# Mutating a nanobody against a Pseudomonas HEAT repeat domain-containing protein

Target sequence: MEIQVAIKELISMMNDSNKPNEVRAAAAEGLGYVGGSEARSTLAKMMTDSNKPNVVRAAAAKALGRATQR

Starting nanobody, numbered sequentially along the chain: QVQLVESGGGLVQAGGSLRLSCAASGSITNIEFMGWYRQAPGKERELVAAIFSDGTIQYADSVKGRFTISRDNAKNTVYLQMNSLKPEDTAVYYCNFVTSSTVRGRPRYYFYWGKGTPVTVSS

Structure prediction before any mutation:
């Protein structure tokens, strides 16, 4: 699987309101490990959106720590 | 240039308390997020506590009930009160601010990190 395809799939899963929050949080964690500018922007968008579930927003903030280290 | 400066770290015995502060030097606007992260040697950086712009607060499970995050928006400063410290809390603590701006109708995000303040909790 190409890394760009994996990034798109993780973004899609994190943003899918039909998935359990645990699954969406795991997708955010995956984006943190992959890193890069798209992952960082997507995580920042999720964590700063007050209309999104706090569990997913918190997971995005957790993942951002990894994504910005690299 | 905006720099984040942490203070308040040091050596403390288990059961003790420390209060960390993080302030922005320079002009900073539209802060969306203020967070504390920590990194122990050989471990990945982890989120400890965060305040979002809407006032939502999150803590790592390992620190709930012991740590309290707060902020002073007039001073662009975030604090972390750390009580009942354990040796497992030993790490370098970093603060992070995320800001935003709108460029041609799209949000852009800016990330600021402090240099870190060491905390050592001895048994």

All structures and binding outcomes here are computed predictions, not measurements.

## 1. M34Q, F52M and R104G

The predicted binding verdict for M34Q, F52M and R104G in the binder is steady, so the starting design remains the template, the best design so far. In CDR2, F52 rests against target M47 and R57, whereas methionine keeps only M47. Positions 34 and 104 make no lasting contact before or after. The aromatic ring at 52 therefore seems dispensable in this combination.

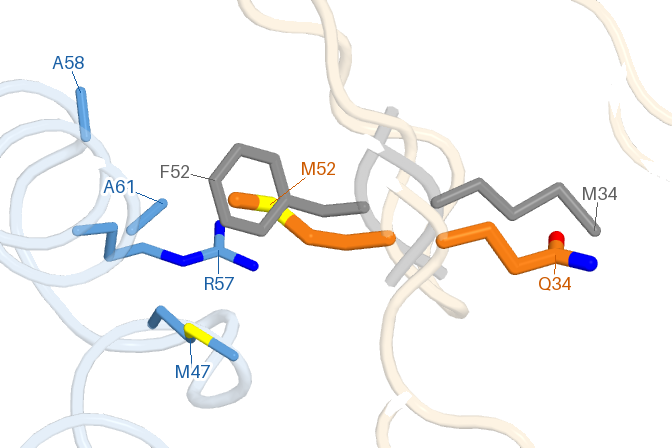
Binder F52M and M34Q with target M47, R57, A58 and A61, showing old side chains in gray, new ones in orange and target residues in blue. Dashes in these pictures mark polar contacts in a single prediction; the text goes by what most predictions agree on, which may be fewer bonds.

## 2. F33L, D54N and Y109V

The F33L, D54N, Y109V mutant is predicted to bind far more weakly than the template. It has no reliable modelled pose, so only the original contacts can be read. F33 in CDR1 covers target M47 and A61, and Y109 in CDR3 lies against target A44 and K45. D54 in CDR2 touches target S50 and forms a salt bridge with R57, which neutral asparagine cannot reproduce.

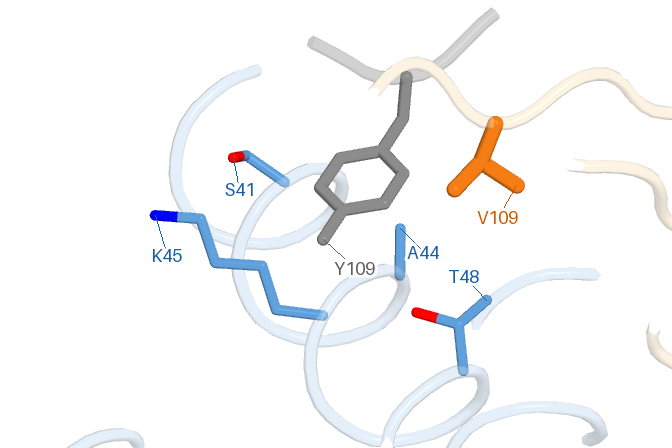
Binder Y109V beside target S41, A44, K45 and T48.

## 3. D54S and V98F

Per the model, D54S with V98F probably lowers affinity sharply. No dependable pose emerges. Serine removes the charge facing target R57, while phenylalanine puts a bulky ring where V98 of CDR3 meets target M47. Either could be responsible.

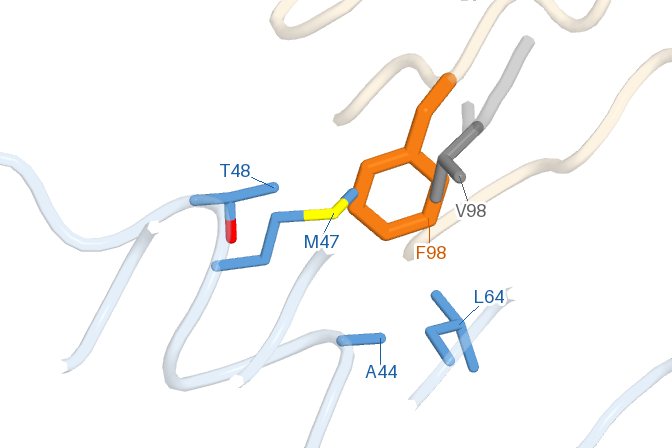
Binder V98F among target A44, M47, T48 and L64.

## 4. E32T, D54N and Y109I

For E32T, D54N and Y109I, the computed verdict is much worse binding. The binder's placement becomes uncertain. Threonine replaces the CDR1 glutamate touching target T48, and isoleucine replaces the ring over target A44 and K45. Loss of the charge on D54 is the common thread with the previous two mutants.

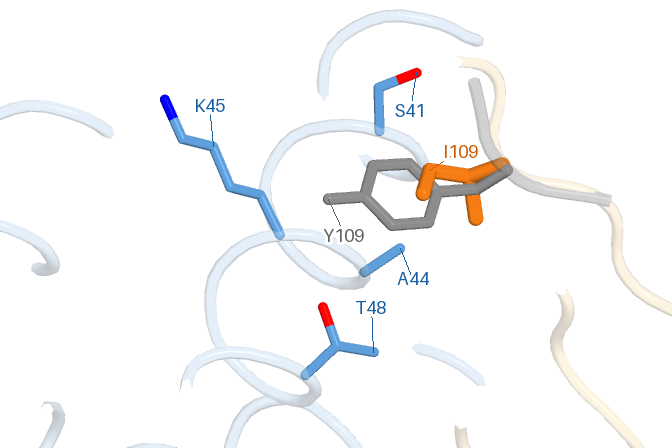
Binder Y109I, laid onto the template's pose, near target A44, K45 and T48.

## 5. V98L, P107V and Y109F

The V98L, P107V, Y109F mutant is expected to bind on par with the template, which is retained. Leucine keeps target M47 and also reaches A44. Phenylalanine keeps target A44 and K45 and adds T48, suggesting that the tyrosine hydroxyl is unnecessary. Position 107 stays clear of the target. Here, extra contacts bring no evident gain.

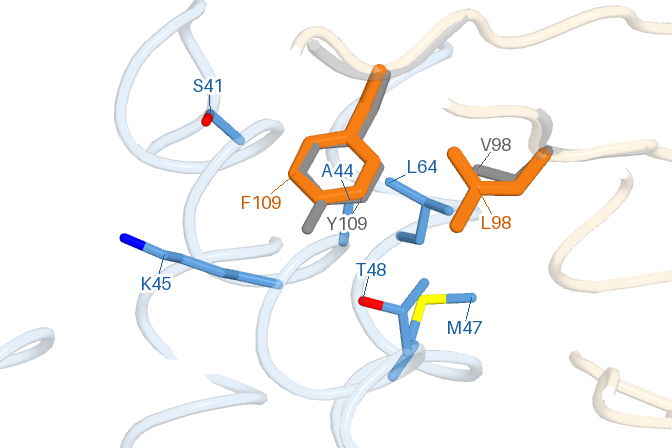
Binder Y109F and V98L with target A44, K45, M47, T48 and L64.

## 6. F33L and D54P

The model suggests that F33L with D54P greatly reduces affinity. No convincing pose is found. Leucine offers less surface than F33 to target M47 and A61, and proline both removes the charge paired with target R57 and constrains the CDR2 backbone.

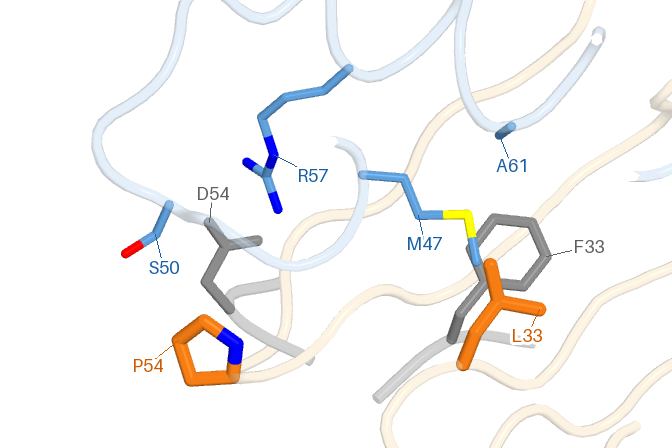
Binder F33L and D54P facing target M47, S50, R57 and A61.

## 7. E32D, Q58E and S100T

The predicted verdict on E32D, Q58E and S100T is improved binding, and this mutant becomes the template. D32 still touches target T48, E58 in CDR2 still touches target A58, and position 100 has no stable contact either way.

The differences appear in the framework. Binder E44 gains a salt bridge with target R70 and binder R45 a backbone hydrogen bond with target Q69, while binder W113 loses its hydrogen bond to target T68. The binder may settle a little differently, but the contacts do not reveal which mutation matters.

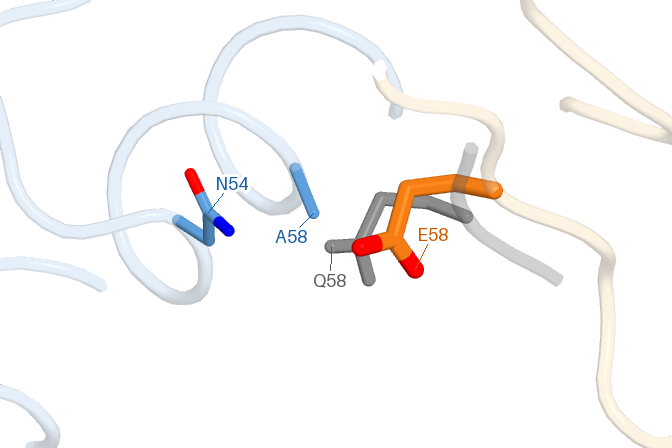
Binder Q58E beside target N54 and A58.

## 8. S53G, V98F and Y109F

With S53G, V98F and Y109F, binding is expected to be much weaker than the template's. The pose is unresolved. S53 only grazes target T48 and R57, though glycine could loosen CDR2. Y109F was tolerated in mutant 5, so suspicion falls more on V98F, whose ring may crowd target A44, M47 and L64.

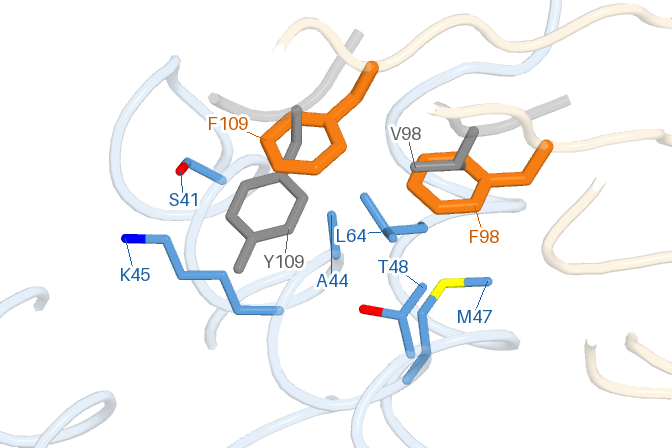
Binder Y109F and V98F with target A44, K45, M47, T48 and L64.

## 9. F33M, T56I and Y109R

According to the model, F33M, T56I and Y109R probably cut affinity substantially. The complex cannot be placed reliably. Methionine gives up the flat ring over target M47 and A61, and arginine brings positive charge toward target K45. T56 in CDR2 only skims target N54 and R57, so isoleucine's role is unclear.

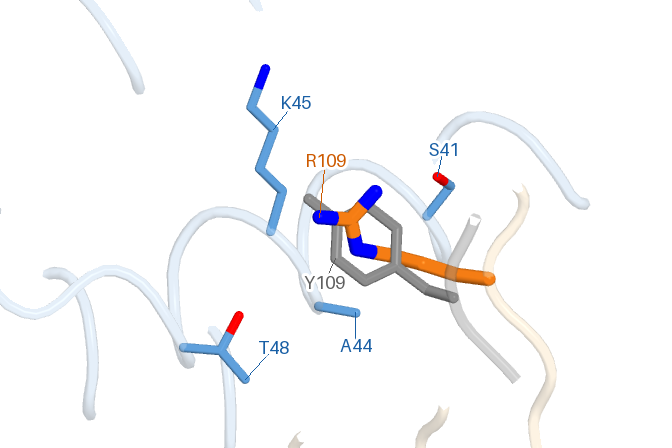
Binder Y109R near target S41, A44, K45 and T48.

## 10. V98L and F111M

The computed verdict for V98L with F111M is better binding, and both pass into the template. Where valine only brushed the target, leucine sits against A44, M47 and T48. Nearby in CDR3, methionine at 111 keeps target L64 but gives up the phenylalanine's contacts with R40 and A44. Binder Y109 also leaves target A44, and binder R45 loses its backbone hydrogen bond.

Since V98L brought no gain in mutant 5, leucine may benefit from a slimmer neighbor at 111, although neither mutation is tested alone.

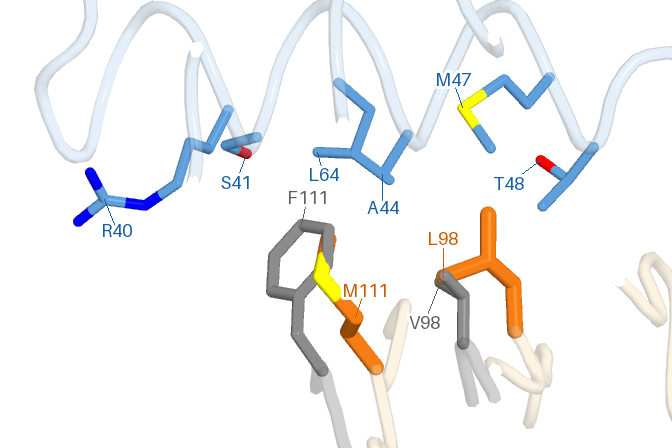
Binder F111M and V98L among target R40, A44, M47, T48 and L64.

## 11. F52L, D54E and E58S

The F52L, D54E, E58S mutant is expected to bind far less well than the template. It yields no trustworthy pose. Leucine replaces a ring spanning target M47, R57 and A61, and serine shortens the side chain touching target A58. Glutamate preserves the charge at 54, but its extra length may misalign the salt bridge with target R57.

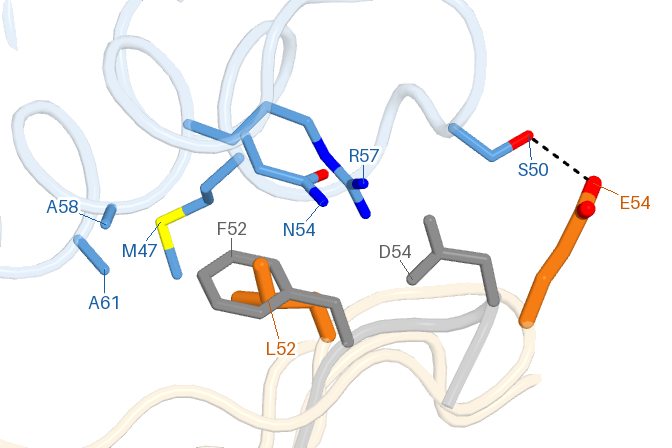
Binder F52L and D54E with target M47, S50, R57 and A61.

## 12. F52E, D54E and N96W

Per the model, F52E, D54E and N96W probably weaken binding severely. The arrangement is again uncertain. Glutamate at 52 places a charge against the nonpolar target M47 and A61, and D54E lengthens the partner of target R57. N96 in CDR3 makes only glancing contact with target M47 and L64, but may leave too little room for tryptophan.

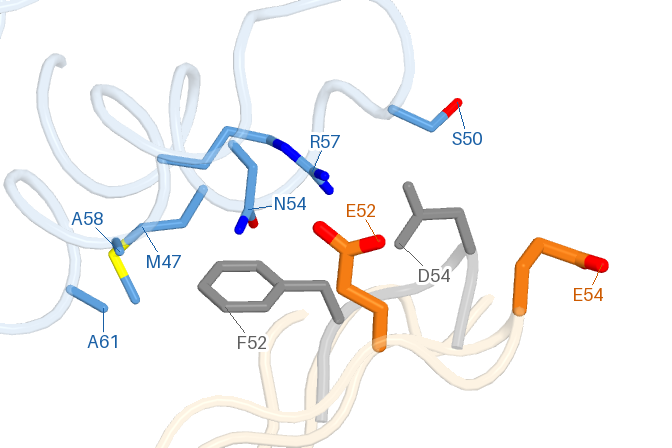
Binder F52E and D54E, laid onto the template's pose, near target M47, S50, R57 and A61.

## 13. S53M, L98F and Y109G

For S53M, L98F and Y109G, the predicted verdict is greatly worsened binding. No pose is well supported. Methionine adds bulk near target T48 and S50, and glycine removes the side chain lying on target K45. Phenylalanine at 98 now accompanies a third large decline, consistent with a poor fit against target A44, M47 and T48.

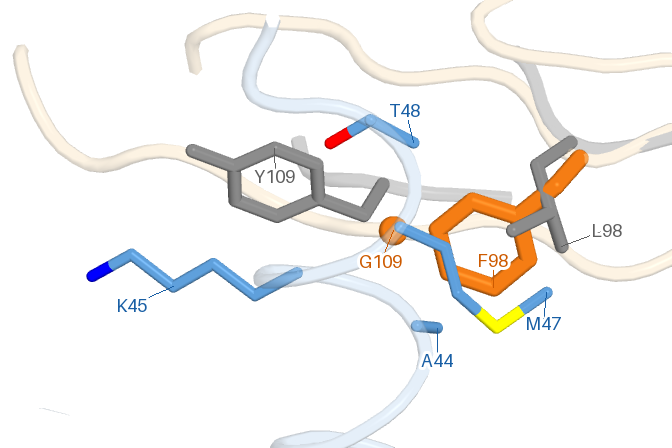
Binder L98F and Y109G, laid onto the template's pose, with target A44, K45, M47 and T48.

## 14. D32K, D54Q and L98K

The D32K, D54Q, L98K mutant is predicted to show far weaker binding than the template. Its placement is unreliable. The mutations reverse the charge beside target T48, neutralize the partner of target R57, and put lysine into the largely nonpolar patch around target M47. Each is a plausible cause.

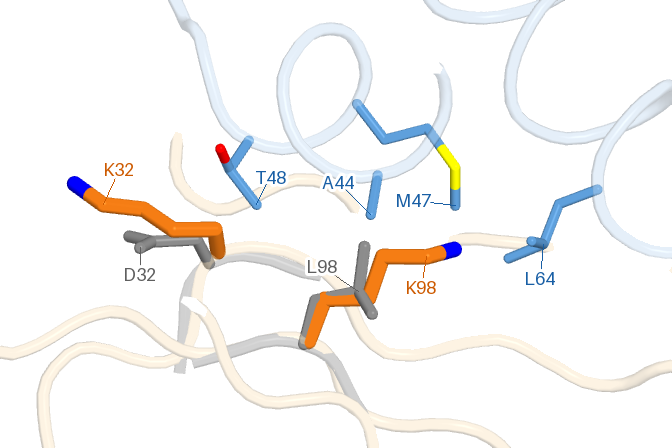
Binder L98K and D32K, laid onto the template's pose, near target A44, M47, T48 and L64.

## 15. T56S, N96W and Y109H

The model indicates that T56S, N96W and Y109H probably lower affinity considerably. No firm pose results. Serine is a modest change at the edge of target N54 and R57, and histidine is more polar than the tyrosine on target K45. N96W recurs from mutant 12, this time with D54 intact, adding to the suspicion of crowding near target M47 and L64.

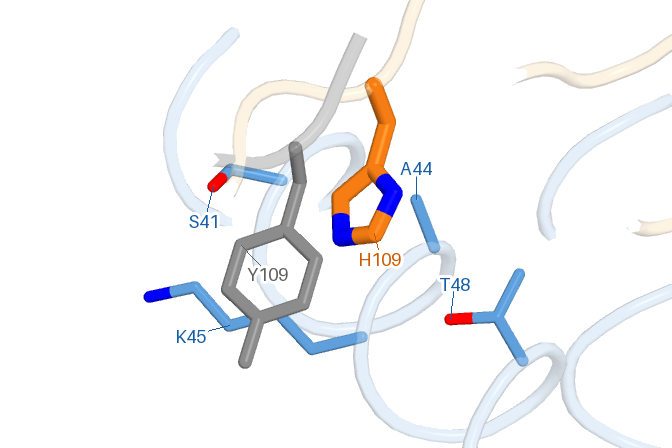
Binder Y109H beside target S41, A44, K45 and T48.

## 16. S53V, E58A and L98W

The computed verdict on S53V, E58A and L98W is much poorer binding. The model settles on no pose. Valine adds branching near target T48 and S50, and alanine trims the side chain meeting target A58. Tryptophan, larger still than phenylalanine, may overfill the space that L98 occupies against target A44, M47 and T48.

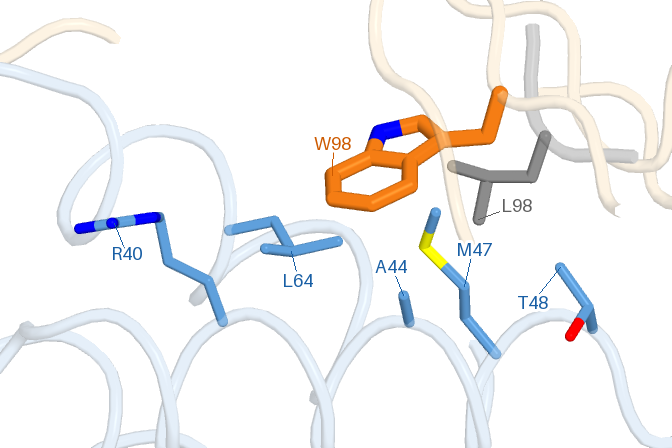
Binder L98W among target R40, A44, M47, T48 and L64.

## 17. P107E, Y109I and Y110F

The P107E, Y109I, Y110F mutant is expected to bind more strongly than the template, and replaces it. Isoleucine keeps target K45 and regains A44, plausibly suiting the alanine methyl and the lysine's hydrocarbon stem. Positions 107 and 110 make no persistent contact before or after, but could shape CDR3 and share the credit. Y109I also appeared in mutant 4, which suggests that the decline there came from its companions or its different template.

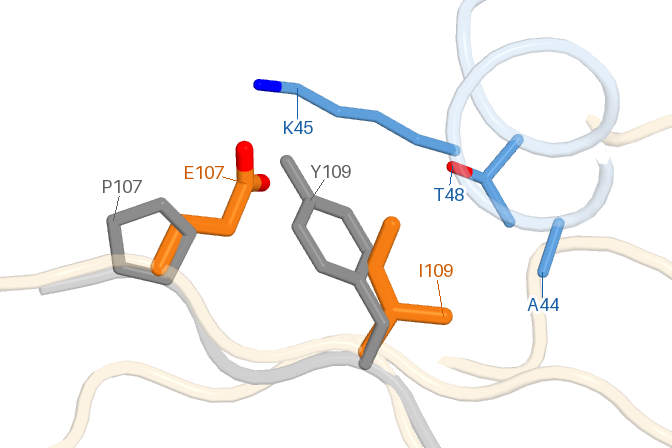
Binder Y109I and P107E with target A44, K45 and T48.

## 18. T56G, E58D and M111S

Per the model, T56G, E58D and M111S probably reduce affinity markedly, so the template stands. Glycine loses the faint contact with target N54 and R57, the shorter aspartate only grazes target A58 and K62, and serine no longer reaches target L64. Binder S53 gains a hydrogen bond to target R57, apparently too little to offset the lost packing.

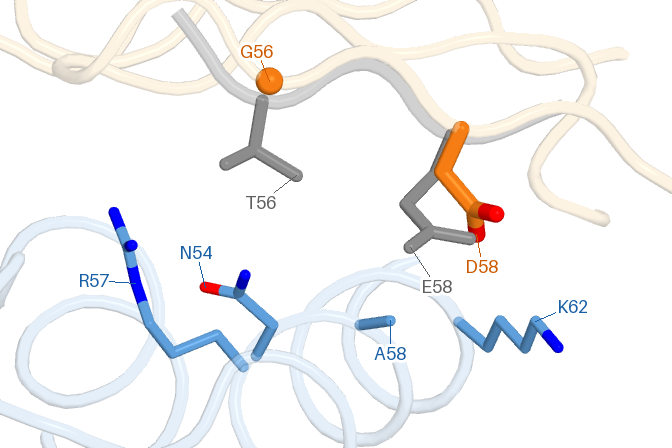
Binder E58D and T56G near target N54, R57, A58 and K62.

## What the predictions favor

The best design overall is mutant 17: QVQLVESGGGLVQAGGSLRLSCAASGSITNIDFMGWYRQAPGKERELVAAIFSDGTIEYADSVKGRFTISRDNAKNTVYLQMNSLKPEDTAVYYCNFLTTSTVRGRERIFMYWGKGTPVTVSS

It carries E32D, Q58E, V98L, S100T, P107E, Y109I, Y110F and F111M. Its interface is modelled with confidence, and its predicted binding is far better than that of the starting design.

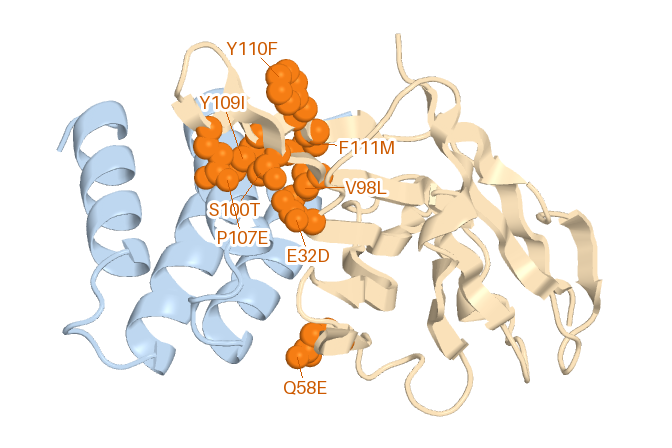
The final complex, with the target in pale blue, the binder in pale orange and side chains that differ from the start as orange spheres.

The predictions favor nonpolar side chains of matched size along the target's helices. In CDR3, that means leucine at 98 against target A44, M47 and T48, isoleucine at 109 against target A44 and K45, and methionine at 111 against target L64. Binder F33 and F52 flank target M47, with methionine tolerated at 52.

They also favor aspartate at 54 for the salt bridge with target R57, since every mutant replacing it has far weaker predicted binding. Binder D32 and E58 are retained beside target T48 and A58. The framework completes the interface, with Y37 hydrogen-bonded to the backbone of target A61, L47 on target A61 and K62, E44 paired with target R66, R45 on target G65 and W113 on target L64.

The predictions disfavor aromatic or charged residues at 98, tryptophan at 96, loss of the ring at 33, shorter side chains at 58, serine at 111, and arginine, histidine or glycine at 109. Every mutant combines several mutations, so these preferences remain inferences from recurring patterns and modelled contacts.